Reading the Surface of a DUF1876 Protein with a Minibinder

How does a small protein hold on to a surface that is oily in one spot and charged in the next? That was the problem posed by this DUF1876 family protein from Nocardioidaceae. The site mixed aromatic and aliphatic side chains with acids and bases, so a partner had to cover nonpolar groups without stranding charged ones. The binder was a helical miniprotein of 93 residues.

The target sequence was: MSVTSVNSRHARLDVQLDGIRISRSPSDAARRDTEPVELVAWDDVTGASVERTAKGRAVVRIGVRGVQAPADHRDDRYAVKAGSDQTDDADVVAALVNDEVATRNRWRDLAGRDPSSADDVPAGI

The starting binder was: EVDLELILEFVNRRLDYAIRRRSFLLFAEALEDFLKRIKKNKDKVKNSELRDIYYKYGKKLEKALEKGVESEKARKKIKKEFKKFLEEVKEAQ

Predicted starting complex, target first:
Amino acid sequence: MSVTSVNSRHARLDVQLDGIRISRSPSDAARRDTEPVELVAWDDVTGASVERTAKGRAVVRIGVRGVQAPADHRDDRYAVKAGSDQTDDADVVAALVNDEVATRNRWRDLAGRDPSSADDVPAGI
Amino acid sequence: EVDLELILEFVNRRLDYAIRRRSFLLFAEALEDFLKRIKKNKDKVKNSELRDIYYKYGKKLEKALEKGVESEKARKKIKKEFKKFLEEVKEAQ
């Protein structure tokens, strides 16, 4: 099975083509002062990290441009705790996010430097 | 376990952009980044067929890219190896 998401009872994080979607129960969203569903566009994502709770659960935290992450993941509107059976999945999701951010940064630099013309490139897939 | 379908969608979007800009440099960079991501995770891919495809076709594509992307001969080799690699990856999905 392919891994692009982590979830707990109250929150879910999905890696999607256009960004990272974070969904929360209404009570969890209110506690964190955020919308119940938020899409963080890839241009705003700076990376991801995984931390462990005292009980050994994994928490995926998304870095967002211009936003200082709170010290406590419980106050972080961009943190999602993974289910107890998803500790390895959390690592996979964070790695996927970090790889895509790194690739997008390099790509942006290259595309901005050298607008080419008339090369013979293959048709798409 | 690595999600190759999503990674291929990212690659396709970047390839479409390179095609619209008619830039082989951007095309080659998209391929290099893709291969680096597969290589980094080859031991974490549960599908053994995909791992074998990387060894058989992905390494050949990687070597073609390392020789450079400027000459017409190099570009033909890269395009040929890319088509083989991509067809095998799609069949493994």
């Amino acid at each position: 099975m392919s891994v692009t998401s982590v979830n707990s009872r109250h929150a879910r994080l999905d890696v999607q083509l256009d960004g990272i979607r974070i969904s929360r129960s209404p009570s969890d969203a209110a506690r964190r002062d955020t919308e119940p569903v938020e899409l963080v566009a890839w241009d705003d994502v700076t990376g991801a990290s995984v931390e462990r709770t005292a009980k050994g659960r994994a928490v995926v935290r998304i870095g967002v441009r211009g936003v200082q992450a709170p010290a406590d993941h419980r106050d972080d509107r961009y943190a999602v705790k993974a289910g107890s059976d998803q500790t390895d999945d959390a690592d996979v999701v964070a790695a996927l996010v970090n790889d895509e951010v790194a690739t997008r940064n390099r790509w942006r630099d290259l595309a901005g430097r050298d607008p080419s013309s008339a090369d013979d490139v293959p048709a798409g897939i | 376990e690595v999600d190759l379908e999503l990674i291929l969608e990212f690659v396709n979007r970047r390839l479409d952009y390179a095609i619209r800009r008619r830039s082989f440099l951007l095309f080659a960079e998209a391929l290099e980044d893709f291969l680096k991501r597969i290589k980094k995770n080859k031991d974490k891919v549960k599908n053994s067929e995909l791992r074998d495809i990387y060894y058989k076709y992905g390494k050949k594509l990687e070597k073609a890219l390392e020789k450079g992307v400027e000459s017409e001969k190099a570009r033909k080799k890269i395009k040929k190896e890319f088509k083989k690699f991509l067809e095998e990856v799609k069949e493994a999905q």

Every structure and outcome here came from computation, and none was measured at the bench. Each step made substitutions in the running best and was judged against it.

The first step combined E66K and F85L, and it was predicted to boost binding. Neither position, in the binder's third and fourth helices, touched the target steadily before or after. Instead, the pose shifted. Binder Glu9 settled against target Leu17, while binder Leu15, Ile19 and Arg22 gave up contacts with the target's C-terminal tail. Those changes did not explain the gain, and neither substitution could take the credit alone. Both were carried forward.

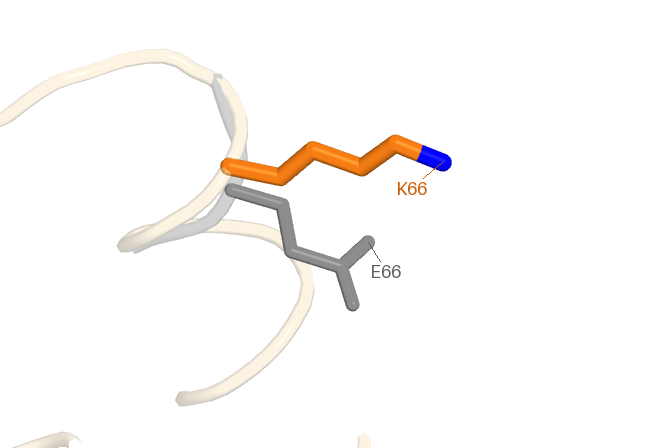
E66K, with the old binder laid onto the new pose and no target residue near enough to draw; close-ups show old side chains in gray, new ones in orange and target residues in blue. Here and below, any dashes link polar atoms that lie close in one sampled model; some don't hold up in repeat predictions, and the text doesn't count them.

Step two, L26I with E29L, was computed to be strongly unfavorable. In the binder's second helix, Leu26 had rested on target Trp107 and Leu110, while Glu29 had touched Leu110 and formed a salt bridge with Arg106. The variant had no reliable pose. Isoleucine branches closer to the backbone than leucine, and leucine cannot pair with arginine, so either change could have been responsible.

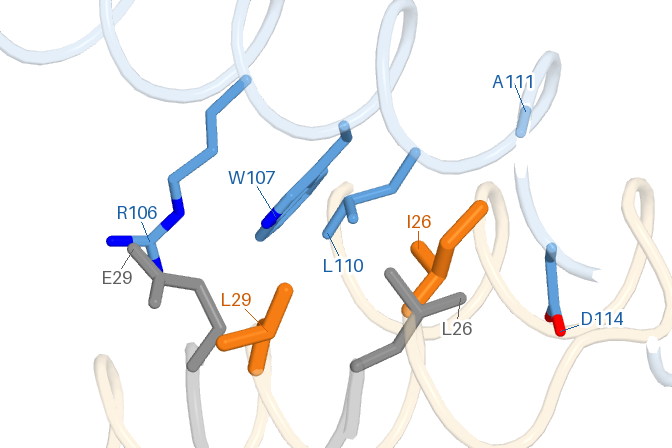
L26I and E29L beside target Arg106, Trp107, Leu110, Ala111 and Asp114.

Next came R14Y and R21N, together predicted to diminish binding sharply. Arg14, in the binder's first helix, had paired with target Glu100 while lying against Thr103 and Trp107. Binder Arg21 had touched target Ser117. The complex could no longer be modelled with confidence. Tyrosine offers packing surface but no positive charge, making the Glu100 salt bridge a plausible casualty, though Arg21 had changed too.

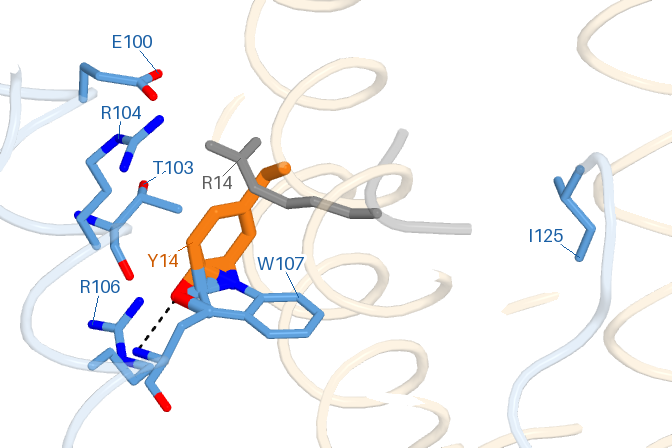
R14Y among target Glu100, Thr103, Arg104, Arg106, Trp107 and Ile125.

For R21H with R37M, in step four, the computed effect was highly unfavorable. Binder Arg37 had reached from the second helix to form another salt bridge with target Glu100. Methionine keeps much of that length without the charge, and histidine might have fallen short of Ser117. With the binder's placement now uncertain, the two possibilities could not be separated.

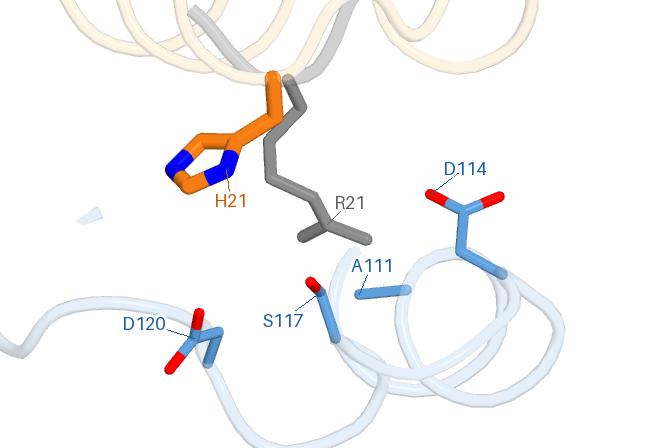
R21H near target Ala111, Asp114, Ser117 and Asp120, with the variant laid onto the earlier pose.

Step five made the single substitution E29K, which was predicted to diminish binding greatly. No dependable pose emerged. Glutamate had complemented target Arg106, and lysine would have faced it with a like charge. Together with step two, this suggested that the binder needed an acid here, and that a carbon chain to lay against Leu110 was not enough.

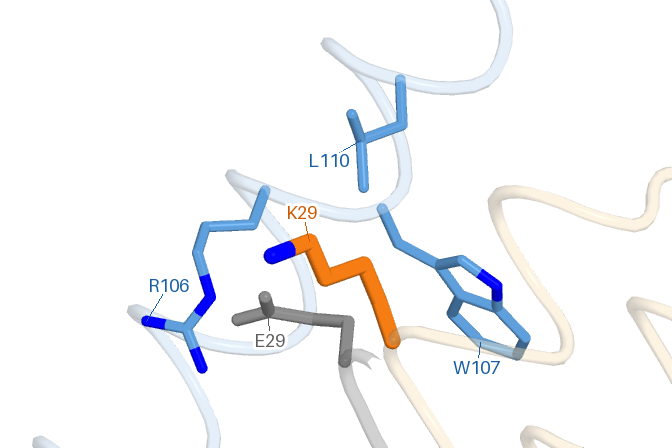
E29K with target Arg106, Trp107 and Leu110.

The pair R13L and S23K left predicted binding essentially unchanged. In the binder's first helix, leucine kept Arg13's contact with target Leu17 but lost its salt bridge to Asp18 and its hydrogen bond to the Gly124 backbone. In the following loop, Lys23 leaned on target Asp114, which serine had only grazed. Binder Leu25 also reached Asp114, while binder Lys36 came near the like charge of target Arg106. Either Arg13's polar contacts mattered little or the gains offset the losses. The running best stayed as it was.

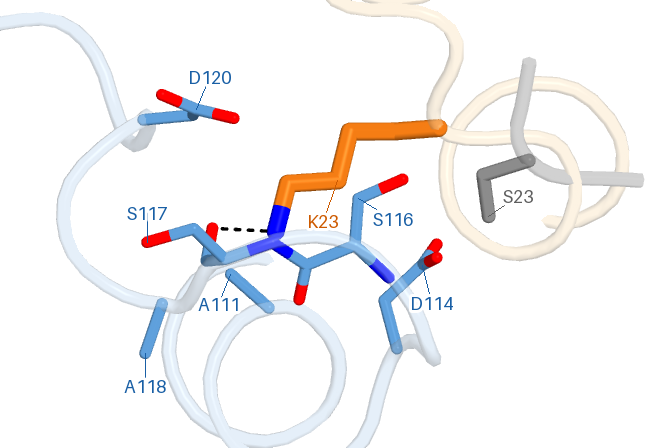
S23K near target Ala111, Asp114, Ser116, Ser117, Ala118 and Asp120.

In step seven, R14Q alone was computed to be very unfavorable, with no trustworthy arrangement of the two chains. Glutamine can donate hydrogen bonds, but it is neutral and shorter than arginine. The binder apparently depended on Arg14 for its charge toward target Glu100, its long contact with Thr103 and Trp107, or both. That reading also fitted the earlier tyrosine variant.

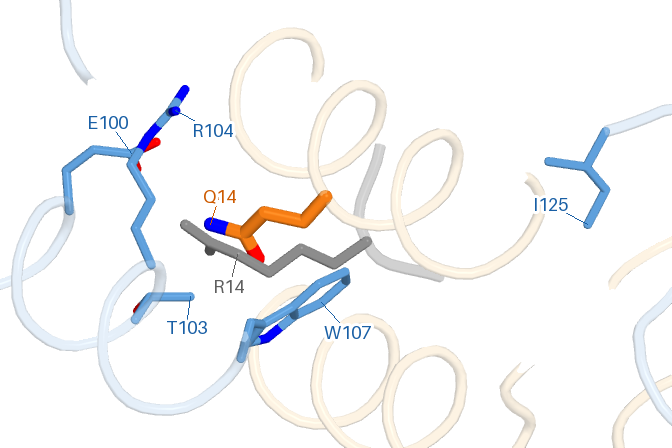
R14Q among target Glu100, Thr103, Arg104, Trp107 and Ile125.

A30L followed, and it was predicted to diminish binding severely. Ala30, in the binder's second helix, had placed its methyl group directly against target Trp107, whereas the leucine variant found no convincing pose. A larger nonpolar group helps only where there is space to fill, and here there was probably none.

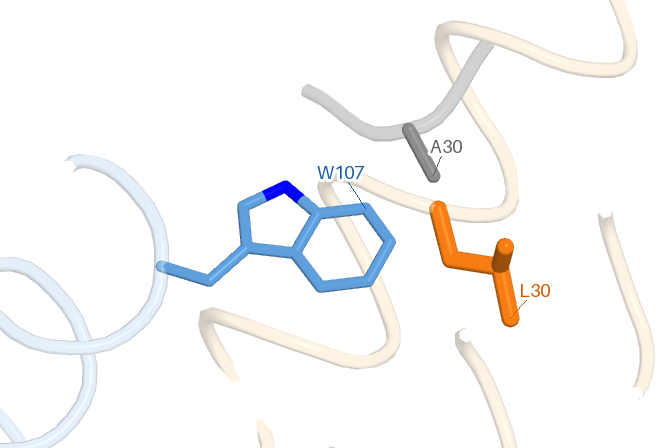
A30L next to target Trp107.

At the same position, A30W was computed to be deeply unfavorable. Two tryptophans can stack, but the alanine's contact with target Trp107 gave way to an unresolved binding mode. Both an aliphatic and an aromatic replacement had now fared badly, pointing to size as the likely obstacle.

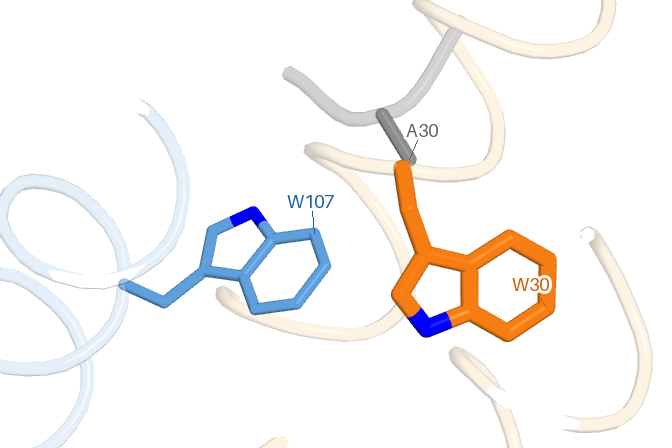
A30W next to target Trp107.

Step ten joined L6F to R21Y, and a large drop in binding was predicted. Leu6, early in the binder's first helix, had nestled against target Val15 and Leu17, and binder Arg21 had lain against Ser117. Rigid rings may have suited neither spot, but the model gave no firm pose to inspect. Arg21 had now featured in three poor variants, always with another substitution, so its own importance remained open.

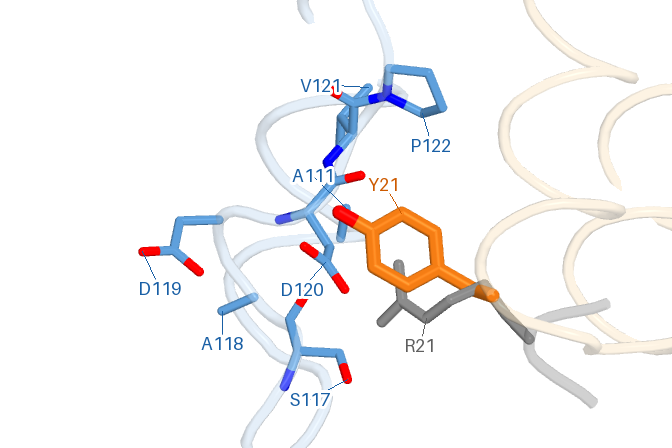
R21Y near target Ala111 and the stretch from Ser117 to Pro122, with the variant laid onto the earlier pose.

E1D with F10E was computed to be heavily unfavorable, leaving the docking in doubt. Binder Glu1 had hydrogen-bonded to target Val3 through backbone atoms, which aspartate also has. Binder Phe10, in the first helix, had filled the space by target Leu17, Trp42 and Glu100. Putting an acid against nonpolar groups and beside another acid seemed the likelier cause, although it was not tested alone.

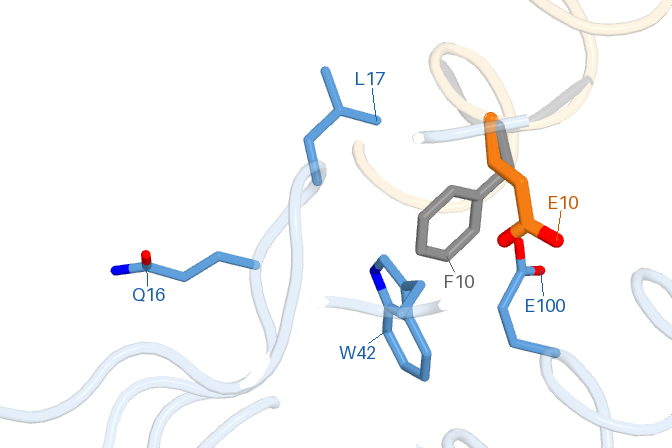
F10E among target Gln16, Leu17, Trp42 and Glu100, with the variant laid onto the earlier pose.

In step twelve, R13Y and K40E were predicted to diminish binding substantially, and no well-defined complex formed in the model. Lys40, in the binder's second helix, had made a salt bridge with target Asp99, an attraction that glutamate would turn into repulsion. Since leucine had been tolerated at binder position 13 alongside S23K, suspicion fell on the charge reversal. Still, tyrosine might have fitted poorly by target Leu17 and Asp18.

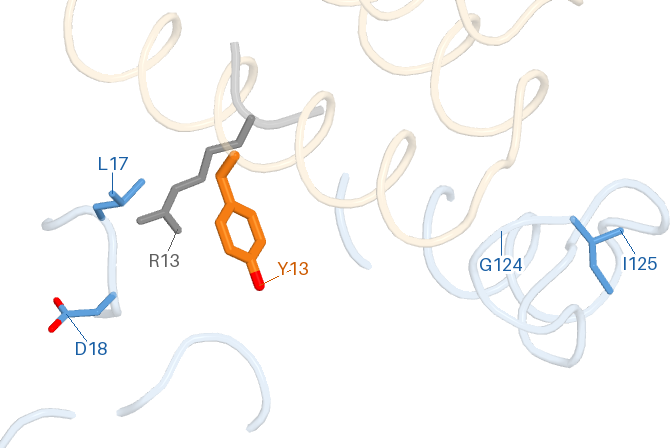
R13Y near target Leu17, Asp18, Gly124 and Ile125.

The computed verdict on E1L with F10V was strongly unfavorable, again without a credible pose. Leucine could in principle have kept the backbone bond to target Val3. Valine kept binder position 10 nonpolar, but it is much smaller than phenylalanine and less suited to a helix, so it probably could not span target Leu17, Trp42 and Glu100. The ring looked valuable, with the caveat that Glu1 had changed in both tests.

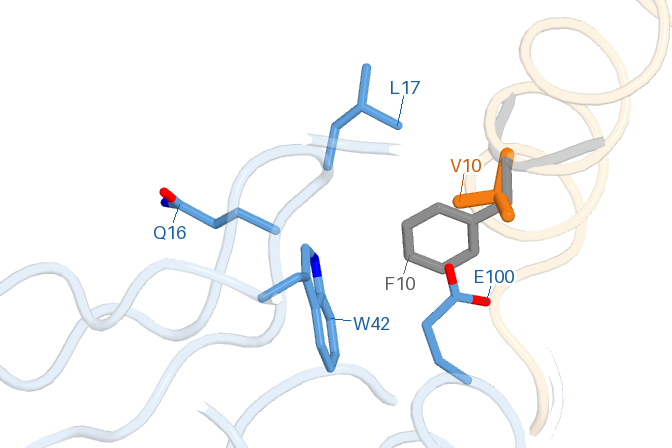
F10V among target Gln16, Leu17, Trp42 and Glu100, with the variant laid onto the earlier pose.

Step fourteen, D3M, was predicted to boost binding. Near the start of the binder's first helix, aspartate had hydrogen-bonded to target Ser2 and touched Thr4. Methionine gave up that bond, stayed against Ser2 and reached Val92 and Leu96 on a target helix. Elsewhere, binder Ser23 gained a hydrogen bond to target Asp114. A flexible nonpolar chain seemed to cover a patch that the short acid could not use, and this variant became the running best.

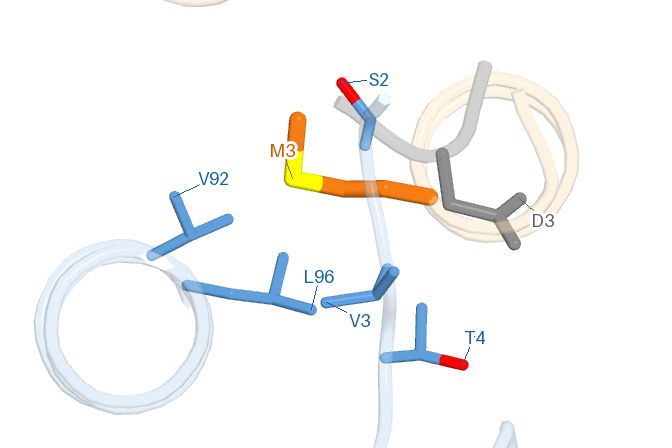
D3M with target Ser2, Val3, Thr4, Val92 and Leu96.

E29D was then computed to be about neutral. The shorter acid preserved the salt bridge to target Arg106 and the contact with Leu110, and added a hydrogen bond to Trp107. Charge evidently mattered more than length here, and the extra bond brought no clear reward. The substitution was not kept.

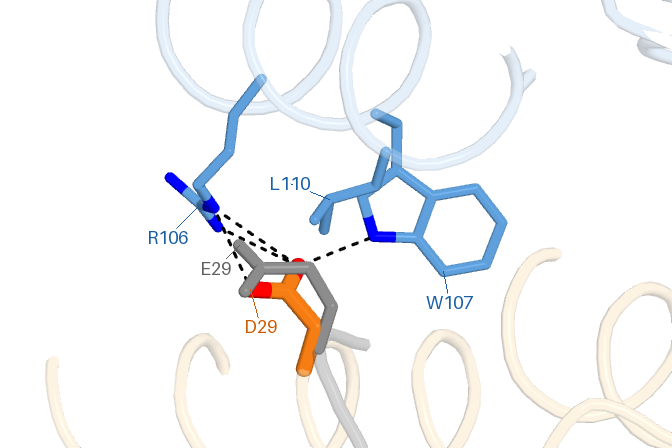
E29D with target Arg106, Trp107 and Leu110.

Step sixteen combined E29D with K46P, and this was computed to be favorable. Binder Asp29 again engaged target Arg106, Trp107 and Leu110. In the loop after the binder's second helix, Lys46 had touched target Met1, whereas proline made no lasting contact. Binder Met3 also slipped off target Val92, and binder Leu26 off Ala111. Because E29D alone had been neutral, the gain seemed to require the proline, by itself or in combination. It may have stiffened the loop, but the contacts offered no explanation. Both substitutions entered the running best.

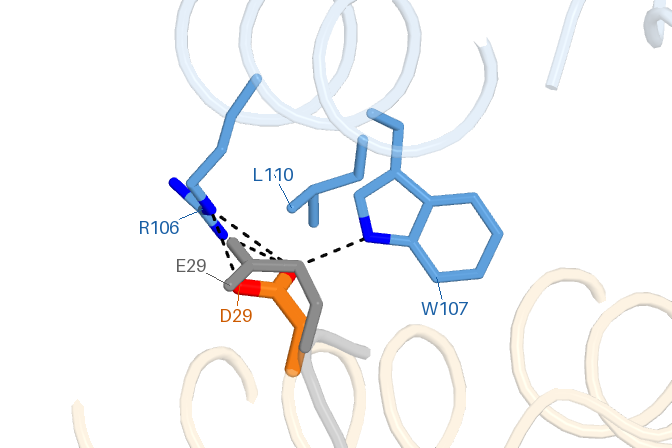
E29D, made here together with K46P, beside target Arg106, Trp107 and Leu110.

With E9Q, binding was predicted to diminish. Glutamine in the binder's first helix lay against target Leu17 just as glutamate had, while the distant hydrogen bond between binder Ser23 and target Asp114 disappeared. The local contacts did not account for the decline. One possibility was that the acid helped steady its own helix.

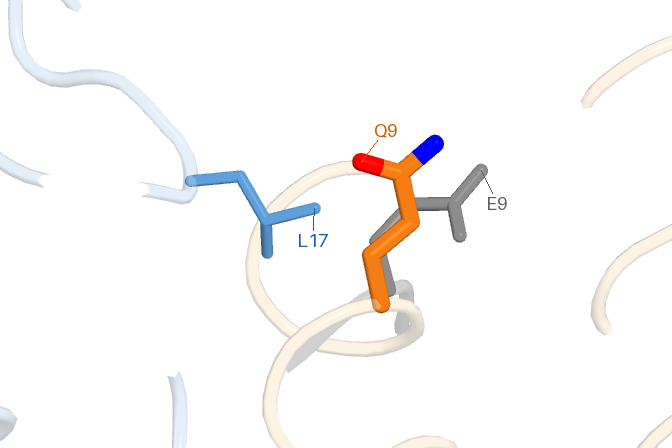
E9Q next to target Leu17.

Step eighteen, I19L with R37K, was computed to be markedly unfavorable. Binder position 19 made no persistent contact with either side chain. Binder Arg37, however, had paired with target Glu100, rested on Asp99, and hydrogen-bonded to Thr103 and the Asp99 backbone. Lysine merely brushed Thr103. The pose shifted, and binder Asp33 lost its hold on Thr103, though binder Leu25 reached target Asp114. Arginine's broad guanidinium group probably supported a network that charge alone could not, but a contribution from I19L could not be excluded.

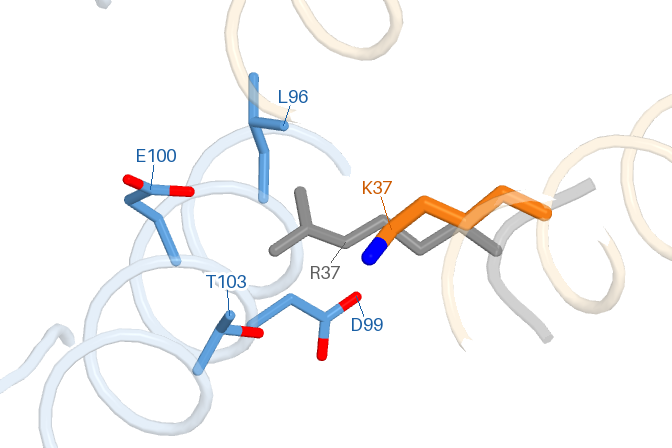
R37K near target Leu96, Asp99, Glu100 and Thr103.

The best design overall was therefore the one from step sixteen, carrying D3M, E29D, K46P, E66K and F85L. Its interface was modelled with confidence, and its predicted binding was far better than that of the starting design.

Its sequence was: EVMLELILEFVNRRLDYAIRRRSFLLFADALEDFLKRIKKNKDKVPNSELRDIYYKYGKKLEKALKKGVESEKARKKIKKEFKKLLEEVKEAQ

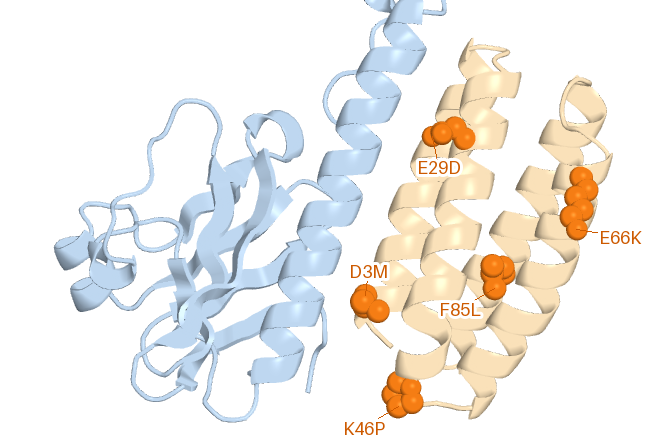
The whole final complex, with the target in pale blue, the binder in pale orange and side chains that differ from the start as orange spheres.

What, then, did this target want? The predictions favored a binder whose first two helices closed around target Trp107 and its charged neighbors. Single substitutions gave the clearest evidence: arginine at binder position 14 for target Glu100 and Trp107, a small alanine at 30 against Trp107, an acid of either length at 29 for Arg106, and methionine at 3 reaching toward Leu96. Glutamate was also preferred to glutamine at 9. Paired substitutions suggested, less firmly, keeping binder Phe10 against target Leu17 and Trp42, Leu6 and Leu26 on their nonpolar patches, Arg37 by Glu100 and Thr103, and Lys40 opposite Asp99. The predictions argued against bulk at position 30, against removing or reversing the charges that faced target Asp99, Glu100 and Arg106, and against assuming that lysine could stand in for arginine.